# Mutating a minibinder against precorrin-2 dehydrogenase

The target was precorrin-2 dehydrogenase from Paenibacillus.

Target sequence: MVIGGGQVAERKIRGLLEVQAQVIAISPFFTPQIEKWIEEAVIEGHRREYVYGDLTADTTLVFAATAKTEVNESIGLDARKLGLLVNVAHASELSNFVNPSTMRRGKLIVAVSTSGASPEVAKRITSELEEQYGDEYEVYLDVLHRLRLMVQERVLDASQRRQLMKRMLHTDWLDQIRRGTTTPWLTEAYLHAWIDEQMVAIEHDSGLRER

Starting binder sequence: GDDEEDENGIRRREFVMSIGGYSVIATAFYRILDDGLPEMNILIKSLEPEDPDDEFDPDKVPTIVMLAFAKAYKALQ

Predicted complex (target, then binder):
């Protein structure tokens, strides 16, 4: 639920819509963009002031994005009564939840929260992680993803697929990417050949076949 | 008493959630405060598109994590 109808509310609604969240907005006035979303039935809108009882047990998360501190405090108290999380725009001390700091390297995602105690510390921790986990992880995880898809397509036995993925983790491919050496494993042809070799090794390590 | 408590009074529960077309597997570490509300942290174990043909969009991650946290918080009550 988003309580407010200004530019701050619009930004929150846009982000929620990108992940297909169900949005209910309550405000006496809305920006033209929020009005358009209401008219197109993209969100549910109520053109009135927030009142006690607007929050229900079905509410997952509340954004208090009004300009009135007293209204925002009332929303915070109502949310606490119902065991709901609330984020008050521009007032982290009134919030019991804030957005985490995130870092990414393609498919690698790390999220850090200090539960509102210090967003600056959360950002510092993510910056330190960005230094430790560099761009090589983007290349490495893309290769892992391609390999996983090839293994799923070629290997019917779930135990063998699991062993192949474990064996991939023991390669030095990440270190080779970091050194910037020739990287033939980036090709599908190499990955297919690698699967063939590991399948032979897996059958040999099972060692109990009839000889 | 559904979840086992550790030596520090912290319980854990695993969640499987669907958020915005993404499958989310998360572990909550929590305790129940005197007012009956949880104090918790969440660890995201997996965050992937439900449809394997869909492309992963990392710009959605902060919002998905926020909603996962909120769903877990509500469920622990």

All structures and binding effects described here were predicted by a model, and none should be taken as an experimental finding.

## Round 1: K74F

The starting design served as the first template, the best design so far against which a variant was compared. Its helical Lys74 hydrogen-bonded to the backbone of target loop residues Ala57, Asp58 and Thr59. K74F yielded a looser predicted binder, and the template stayed. The variant could not be placed reliably on the target, plausibly because a phenyl ring has no hydrogen-bond donor to offer that loop.

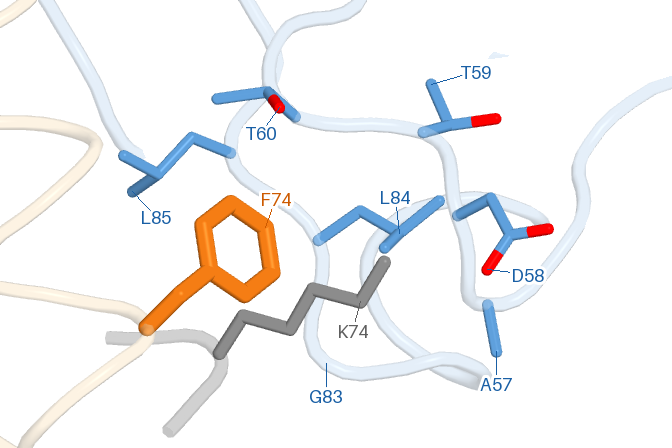
K74F near target Ala57, Asp58 and Thr59, with the old side chain in gray, the new one in orange and target residues in blue. Throughout, dashed lines are the polar contacts of just the one model drawn; some don't hold up in repeat predictions, and the text doesn't count them.

## Round 2: S46W and F69W

Ser46, on the binder's third strand, had no consistent contact, while Phe69 in its helix rested on target Leu85 and Phe97. Compared with the template, the S46W/F69W variant was predicted to bind worse and was dropped. Its position on the target was uncertain, so neither tryptophan could be singled out.

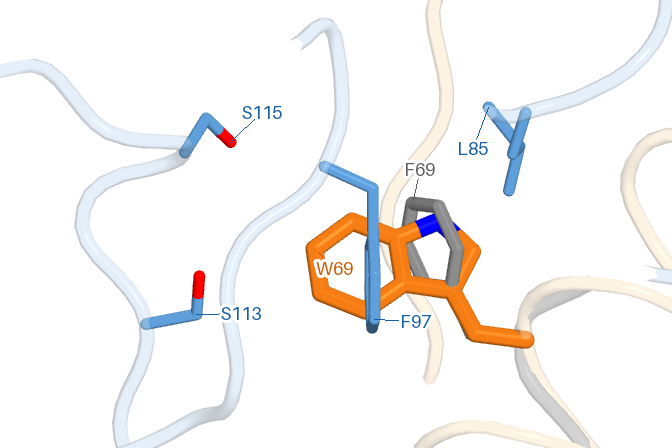
F69W, overlaid on the template's pose, near target Leu85, Phe97 and Ser113.

## Round 3: K45L and S46W

Like Ser46, the neighboring binder residue Lys45 had no lasting partner on the target. In the model, K45L with S46W made the binder bind far better, and this variant became the template.

Leu45 packed against target Ile109 and hydrogen-bonded to it through the backbone. Trp46 lay against target Lys107 and Leu108 and reached the helical residues Leu141 and His145. Binder Asn41, Leu43 and Leu47 also gained backbone hydrogen bonds to target Ser113, Ala111 and Lys107, respectively. That alternating ladder is the signature of two paired β-strands. The two hydrophobic side chains probably secured the pairing, although their shares could not be separated.

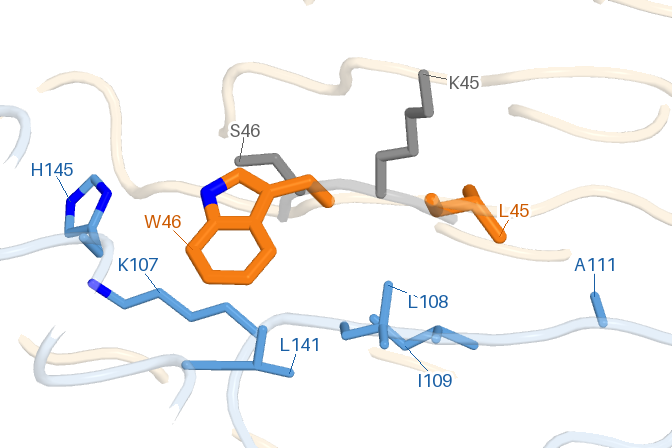
K45L and S46W, with the old binder overlaid on the new pose, beside target Lys107, Leu108, Ile109, Leu141 and His145.

## Round 4: D59N

Asp59, early in the binder's helix, had formed a salt bridge with target Arg104 in the starting design but had no regular contact in this template. The D59N variant was expected to bind about as tightly as the template, which was retained. Asn59 found no partner either, so the charge seemed dispensable.

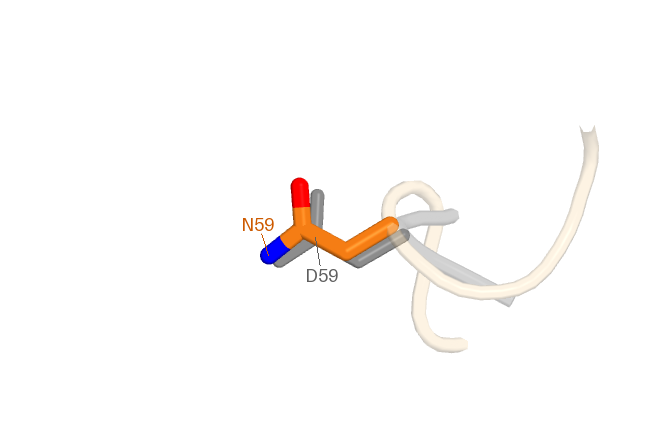
D59N, with no target residue near enough to be drawn.

## Round 5: W46D and Q77R

Binder Trp46 covered target Lys107, Leu108, Leu141 and His145, and the terminal Gln77 touched target Gly83 and hydrogen-bonded to its backbone. The binder bearing W46D and Q77R was predicted to stick far worse than the template and was discarded.

Arg77 bonded instead to the backbone of target Ala57 and Thr59. Asp46 held no steady contact, and the strand's bonds to target Ala111 and Ser113 disappeared. Trading a broad ring for a small carboxylate was the likelier cause, though it was not tested alone.

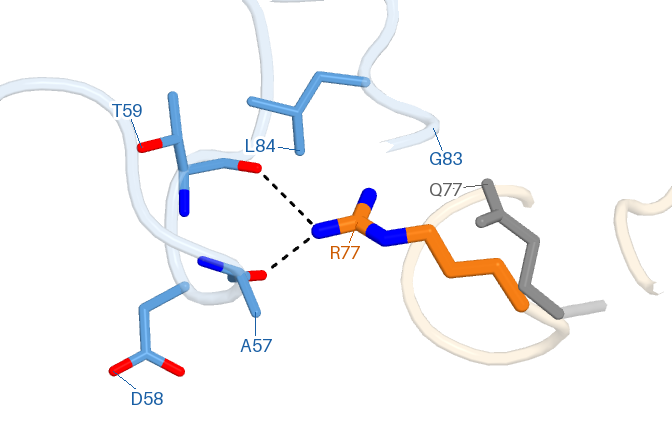
Q77R near target Ala57, Thr59 and Gly83.

## Round 6: W46E and V61Y

This pair replaced Trp46 in the same site, along with the binder's helical Val61, which lay against target Arg104 and Ile109. Together, W46E and V61Y gave a looser predicted binder, leaving the template in place. Tyr61 kept both of the valine's partners, whereas Glu46 only grazed target Lys107. That pointed to the lost tryptophan packing, without clearing the tyrosine.

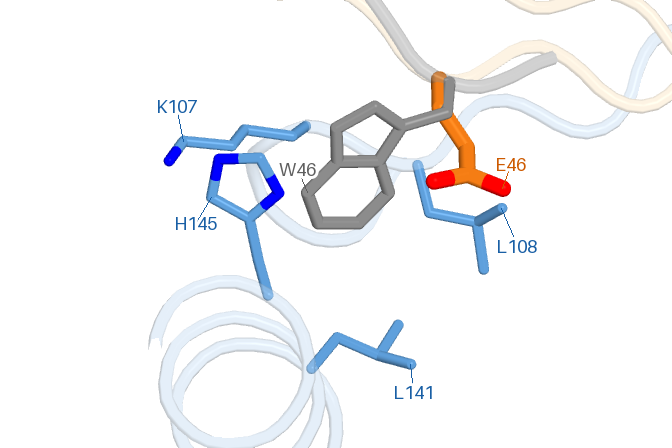
W46E beside target Lys107, Leu108, Leu141 and His145.

## Round 7: E48D

Glu48, on the binder's pairing strand, both packed against target Lys107 and formed a salt bridge with it. When E48D was weighed against the template, its predicted binding was far worse, and it was rejected. Asp48 kept the salt bridge but lost the packing. Glutamate's extra methylene may have provided the reach to do both, though the contacts hardly explained so large a drop.

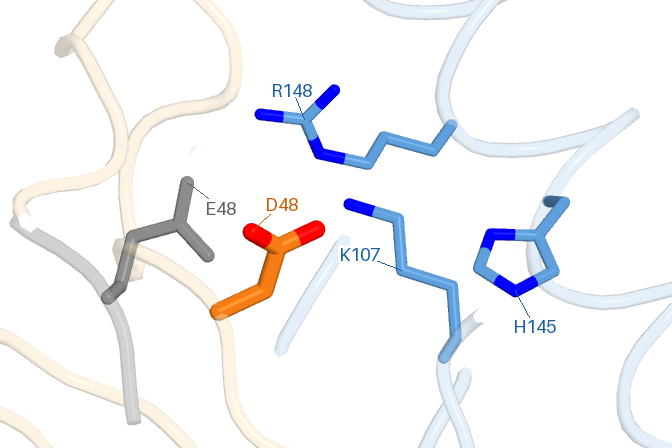
E48D near target Lys107, His145 and Arg148.

## Round 8: L47R

Binder Leu47 made a backbone hydrogen bond to target Lys107 and leaned on Ile109. L47R made modelled binding far worse, so leucine stayed.

Arg47 still touched target Ile109, but it brought a positive charge close to target Arg104. The binder shifted, and the strand pairing slipped, with binder Ile42 replacing Leu43 opposite target Ala111. Repulsion between the arginines was a plausible trigger.

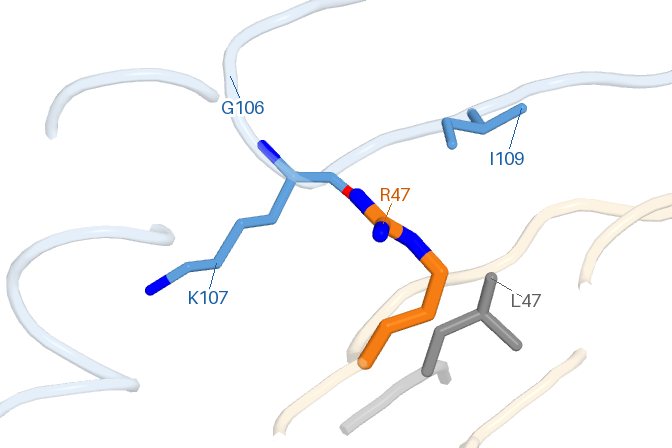
L47R near target Gly106, Lys107 and Ile109.

## Round 9: W46L and Q77K

Here the mutated binder residues were again Trp46, lodged between the target's strand and helix, and Gln77, at target Gly83. The W46L/Q77K variant was expected to bind far less tightly than the template and was set aside.

Lys77 preserved the glutamine's contacts. Leu46, however, moved to target Leu144 and Arg148 as the pose changed, and the backbone bonds to target Ile109, Ala111 and Ser113 were lost. Hydrophobicity alone apparently could not replace the large, flat indole.

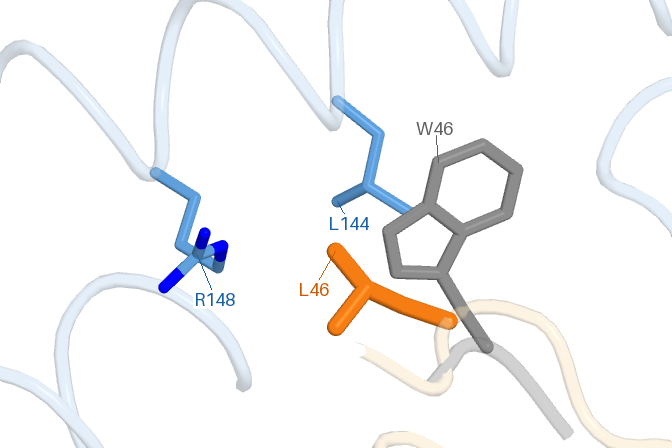
W46L, with the old binder overlaid on the new pose, near target Leu144 and Arg148.

## Round 10: I44N and L47V

On the binder's strand, Ile44 only brushed target Leu108, Ile109 and Val110, while Leu47 bonded to Lys107 and packed on Ile109. With I44N and L47V, the binder was predicted to stick about as well as the template, which was kept. Val47 maintained both interactions and Asn44 remained marginal, suggesting that a smaller nonpolar residue sufficed at 47 and that 44 contributed little.

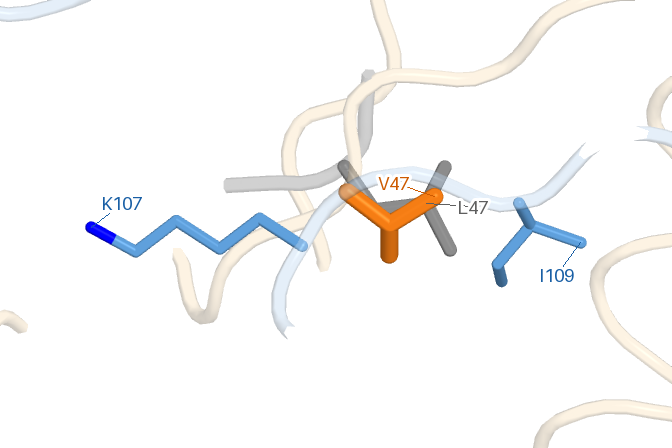
L47V beside target Lys107 and Ile109.

## Round 11: I19V and I44V

Ile19, on the binder's first strand, just reached target Val19, and Ile44 skimmed the target's strand. I19V with I44V yielded a binder computed to be roughly equivalent to the template, and neither was adopted. Binder Val19 had no stable contact, and Val44 kept the same glancing ones. Trimming a methyl group from each peripheral residue presumably cost little buried surface.

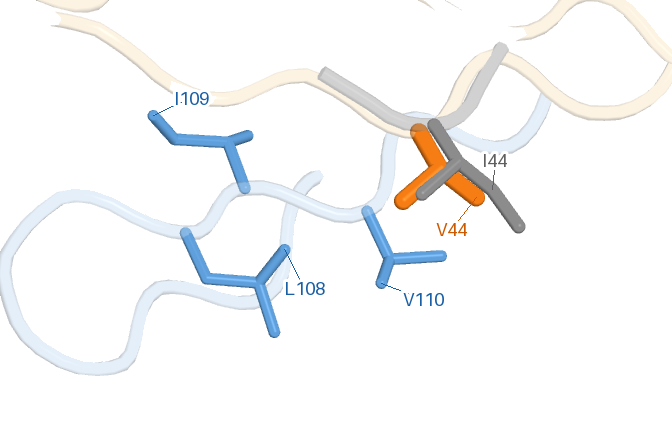
I44V beside target Leu108, Ile109 and Val110.

## Round 12: L45N and W46V

Binder Leu45 packed on and hydrogen-bonded to target Ile109, next to Trp46 and its patch around target Leu108 and Leu141. Set against the template, the L45N/W46V variant was judged far worse in predicted binding and went no further. Both new residues made only faint contact, and the bonds to target Ile109, Ala111 and Ser113 went missing. The backbone pairing seemed to depend on side-chain packing at one or both positions.

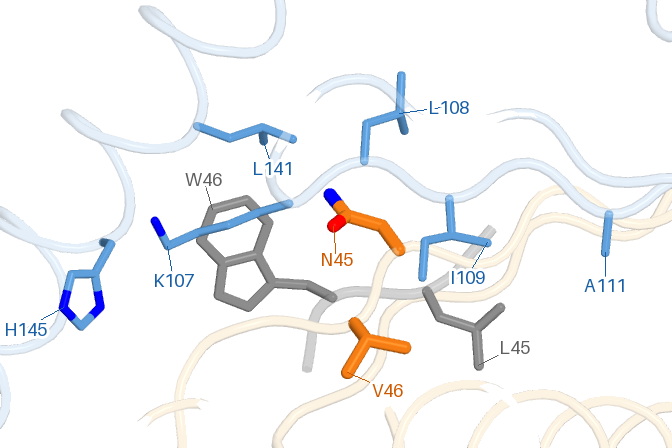
L45N and W46V near target Lys107, Leu108, Ile109, Leu141 and His145.

## Round 13: F69W

In this template, binder Phe69 sat against target Leu85, Phe97, Pro100 and Ser113. F69W improved predicted binding, and the variant became the new template, carrying Leu45 and Trp46 with it.

Trp69 gave up target Leu85, kept the other partners and reached Ala111, while binder Ala70 gained contact with target Thr60. The larger ring probably filled the space beside the paired strands more fully. The same mutation had been part of the poorer round 2 variant, which still had Lys45, so its benefit may have required the pairing to be in place.

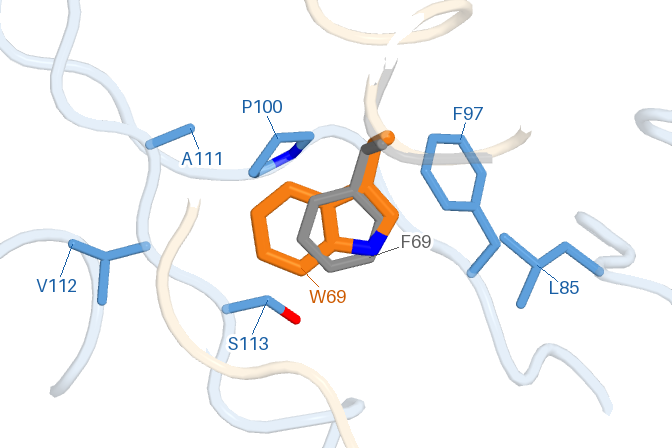
F69W among target Leu85, Phe97, Pro100, Ala111 and Ser113.

## Round 14: N41S

Binder Asn41 hydrogen-bonded to the backbone of target Ser113 through both its main chain and its side chain. The N41S variant was expected to bind about as well as the template and was not taken forward. Ser41 kept only the main-chain bond, which appeared to be enough.

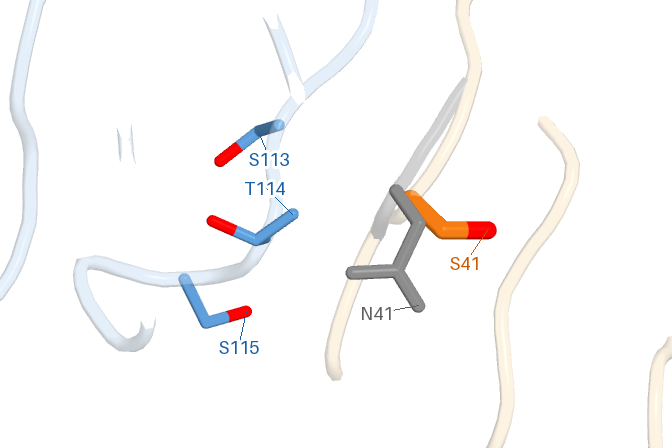
N41S near target Ser113, Thr114 and Ser115.

## Round 15: L43F and K60N

Binder Leu43 paired through its backbone with target Ala111, and Lys60 in the binder's helix touched target Val19. The binder carrying L43F and K60N stuck about as well as the template in the prediction, so nothing changed. Both contacts survived, suggesting that neither depended closely on the original side chain.

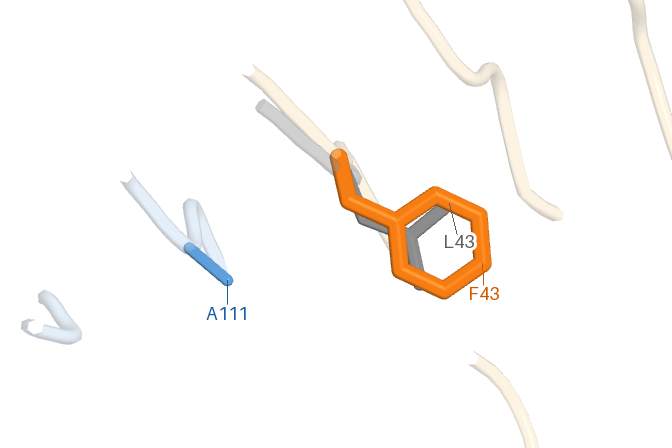
L43F beside target Ala111.

## Round 16: L47I and V61I

Binder Leu47 and Val61 both rested on target Ile109, with Leu47 also bonding to Lys107 and Val61 touching Arg104. L47I with V61I gave predicted binding on a par with the template, which stood. Ile47 kept the leucine's contacts, while Ile61 held target Ile109 but lost Arg104. The nonpolar cover over Ile109 seemed tolerant of small changes in shape.

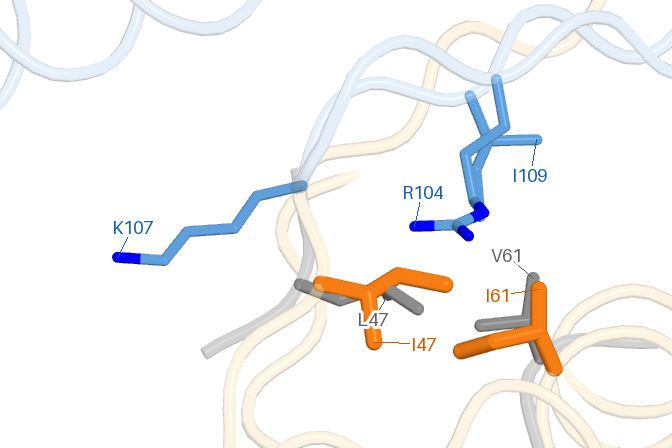
L47I and V61I around target Arg104, Lys107 and Ile109.

## Round 17: G21N

Gly21, in a binder loop, made only slight contact with target Gln20. Measured by prediction against the template, G21N was about equivalent and was not kept. Asn21 touched the same residue just as lightly, so its amide apparently added nothing useful.

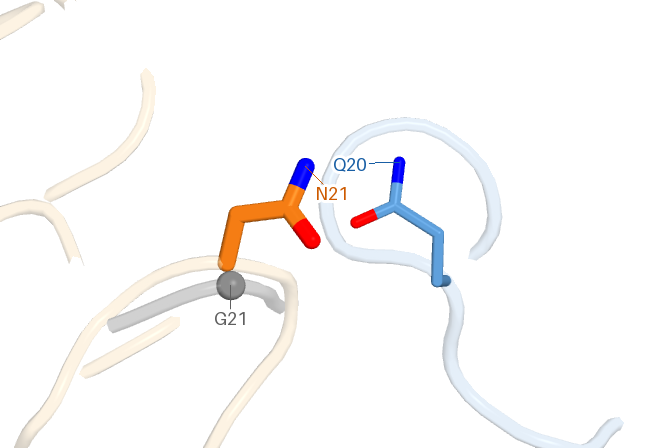
G21N near target Gln20.

## Round 18: L45K and I64L

Binder Leu45 was paired with and packed against target Ile109, and Ile64 in the binder's helix contacted target Val19. L45K with I64L made predicted binding far worse, and the template was retained.

No dependable pose emerged. Since I64L was conservative, suspicion fell on placing a charge against the hydrophobic Ile109, although the two mutations were not separated. Notably, the round 2 variant had also combined Lys45 with Trp46 and Trp69, and its pose had been equally unresolved.

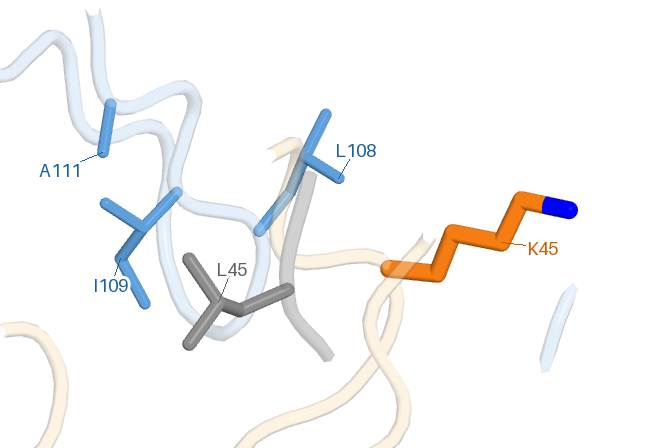
L45K, overlaid on the template's pose, near target Leu108, Ile109 and Ala111.

## The final design: K45L, S46W and F69W

The best design came from round 13. It had a confidently modelled interface and was predicted to bind far better than the start.

Final binder sequence: GDDEEDENGIRRREFVMSIGGYSVIATAFYRILDDGLPEMNILILWLEPEDPDDEFDPDKVPTIVMLAWAKAYKALQ

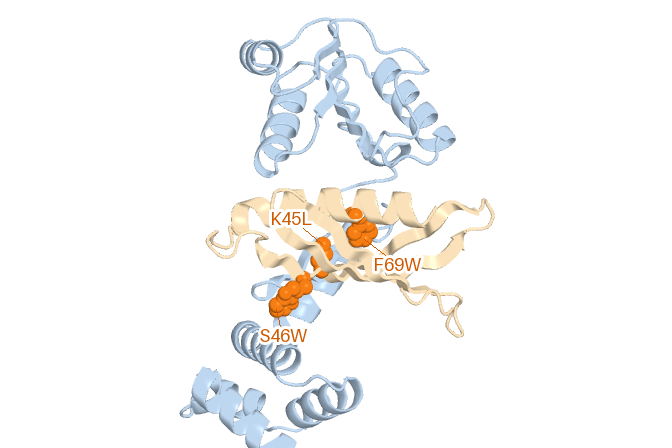
The final complex, with the target in pale blue, the binder in pale orange and the side chains of K45L, S46W and F69W as orange spheres.

## What the target wanted from a binder

The predictions favored a binder strand paired along target Lys107 to Ser113 and supported by hydrophobic side chains: leucine at binder position 45 against target Ile109, and tryptophan at 46 reaching target Leu108, Leu141 and His145. Position 47 accepted leucine, valine or isoleucine, and 48 preferred glutamate to aspartate beside target Lys107.

Along the binder's helix, the models favored tryptophan at 69, once the strand was paired, and a hydrogen-bond donor such as lysine at 74 for the target's Ala57 to Thr59 loop. Binder Met66, Leu67 and Tyr73 added packing on target Phe63, Leu16 and Leu85, respectively, but were never varied. Binder positions 19, 21, 41, 43, 44, 59 and 60 tolerated the substitutions tried.

The predictions argued against a positive charge at binder position 47, a shorter acid at 48 and phenylalanine at 74. They also disfavored polar residues at 45 and smaller or acidic ones at 46, although those were always tested alongside a second mutation.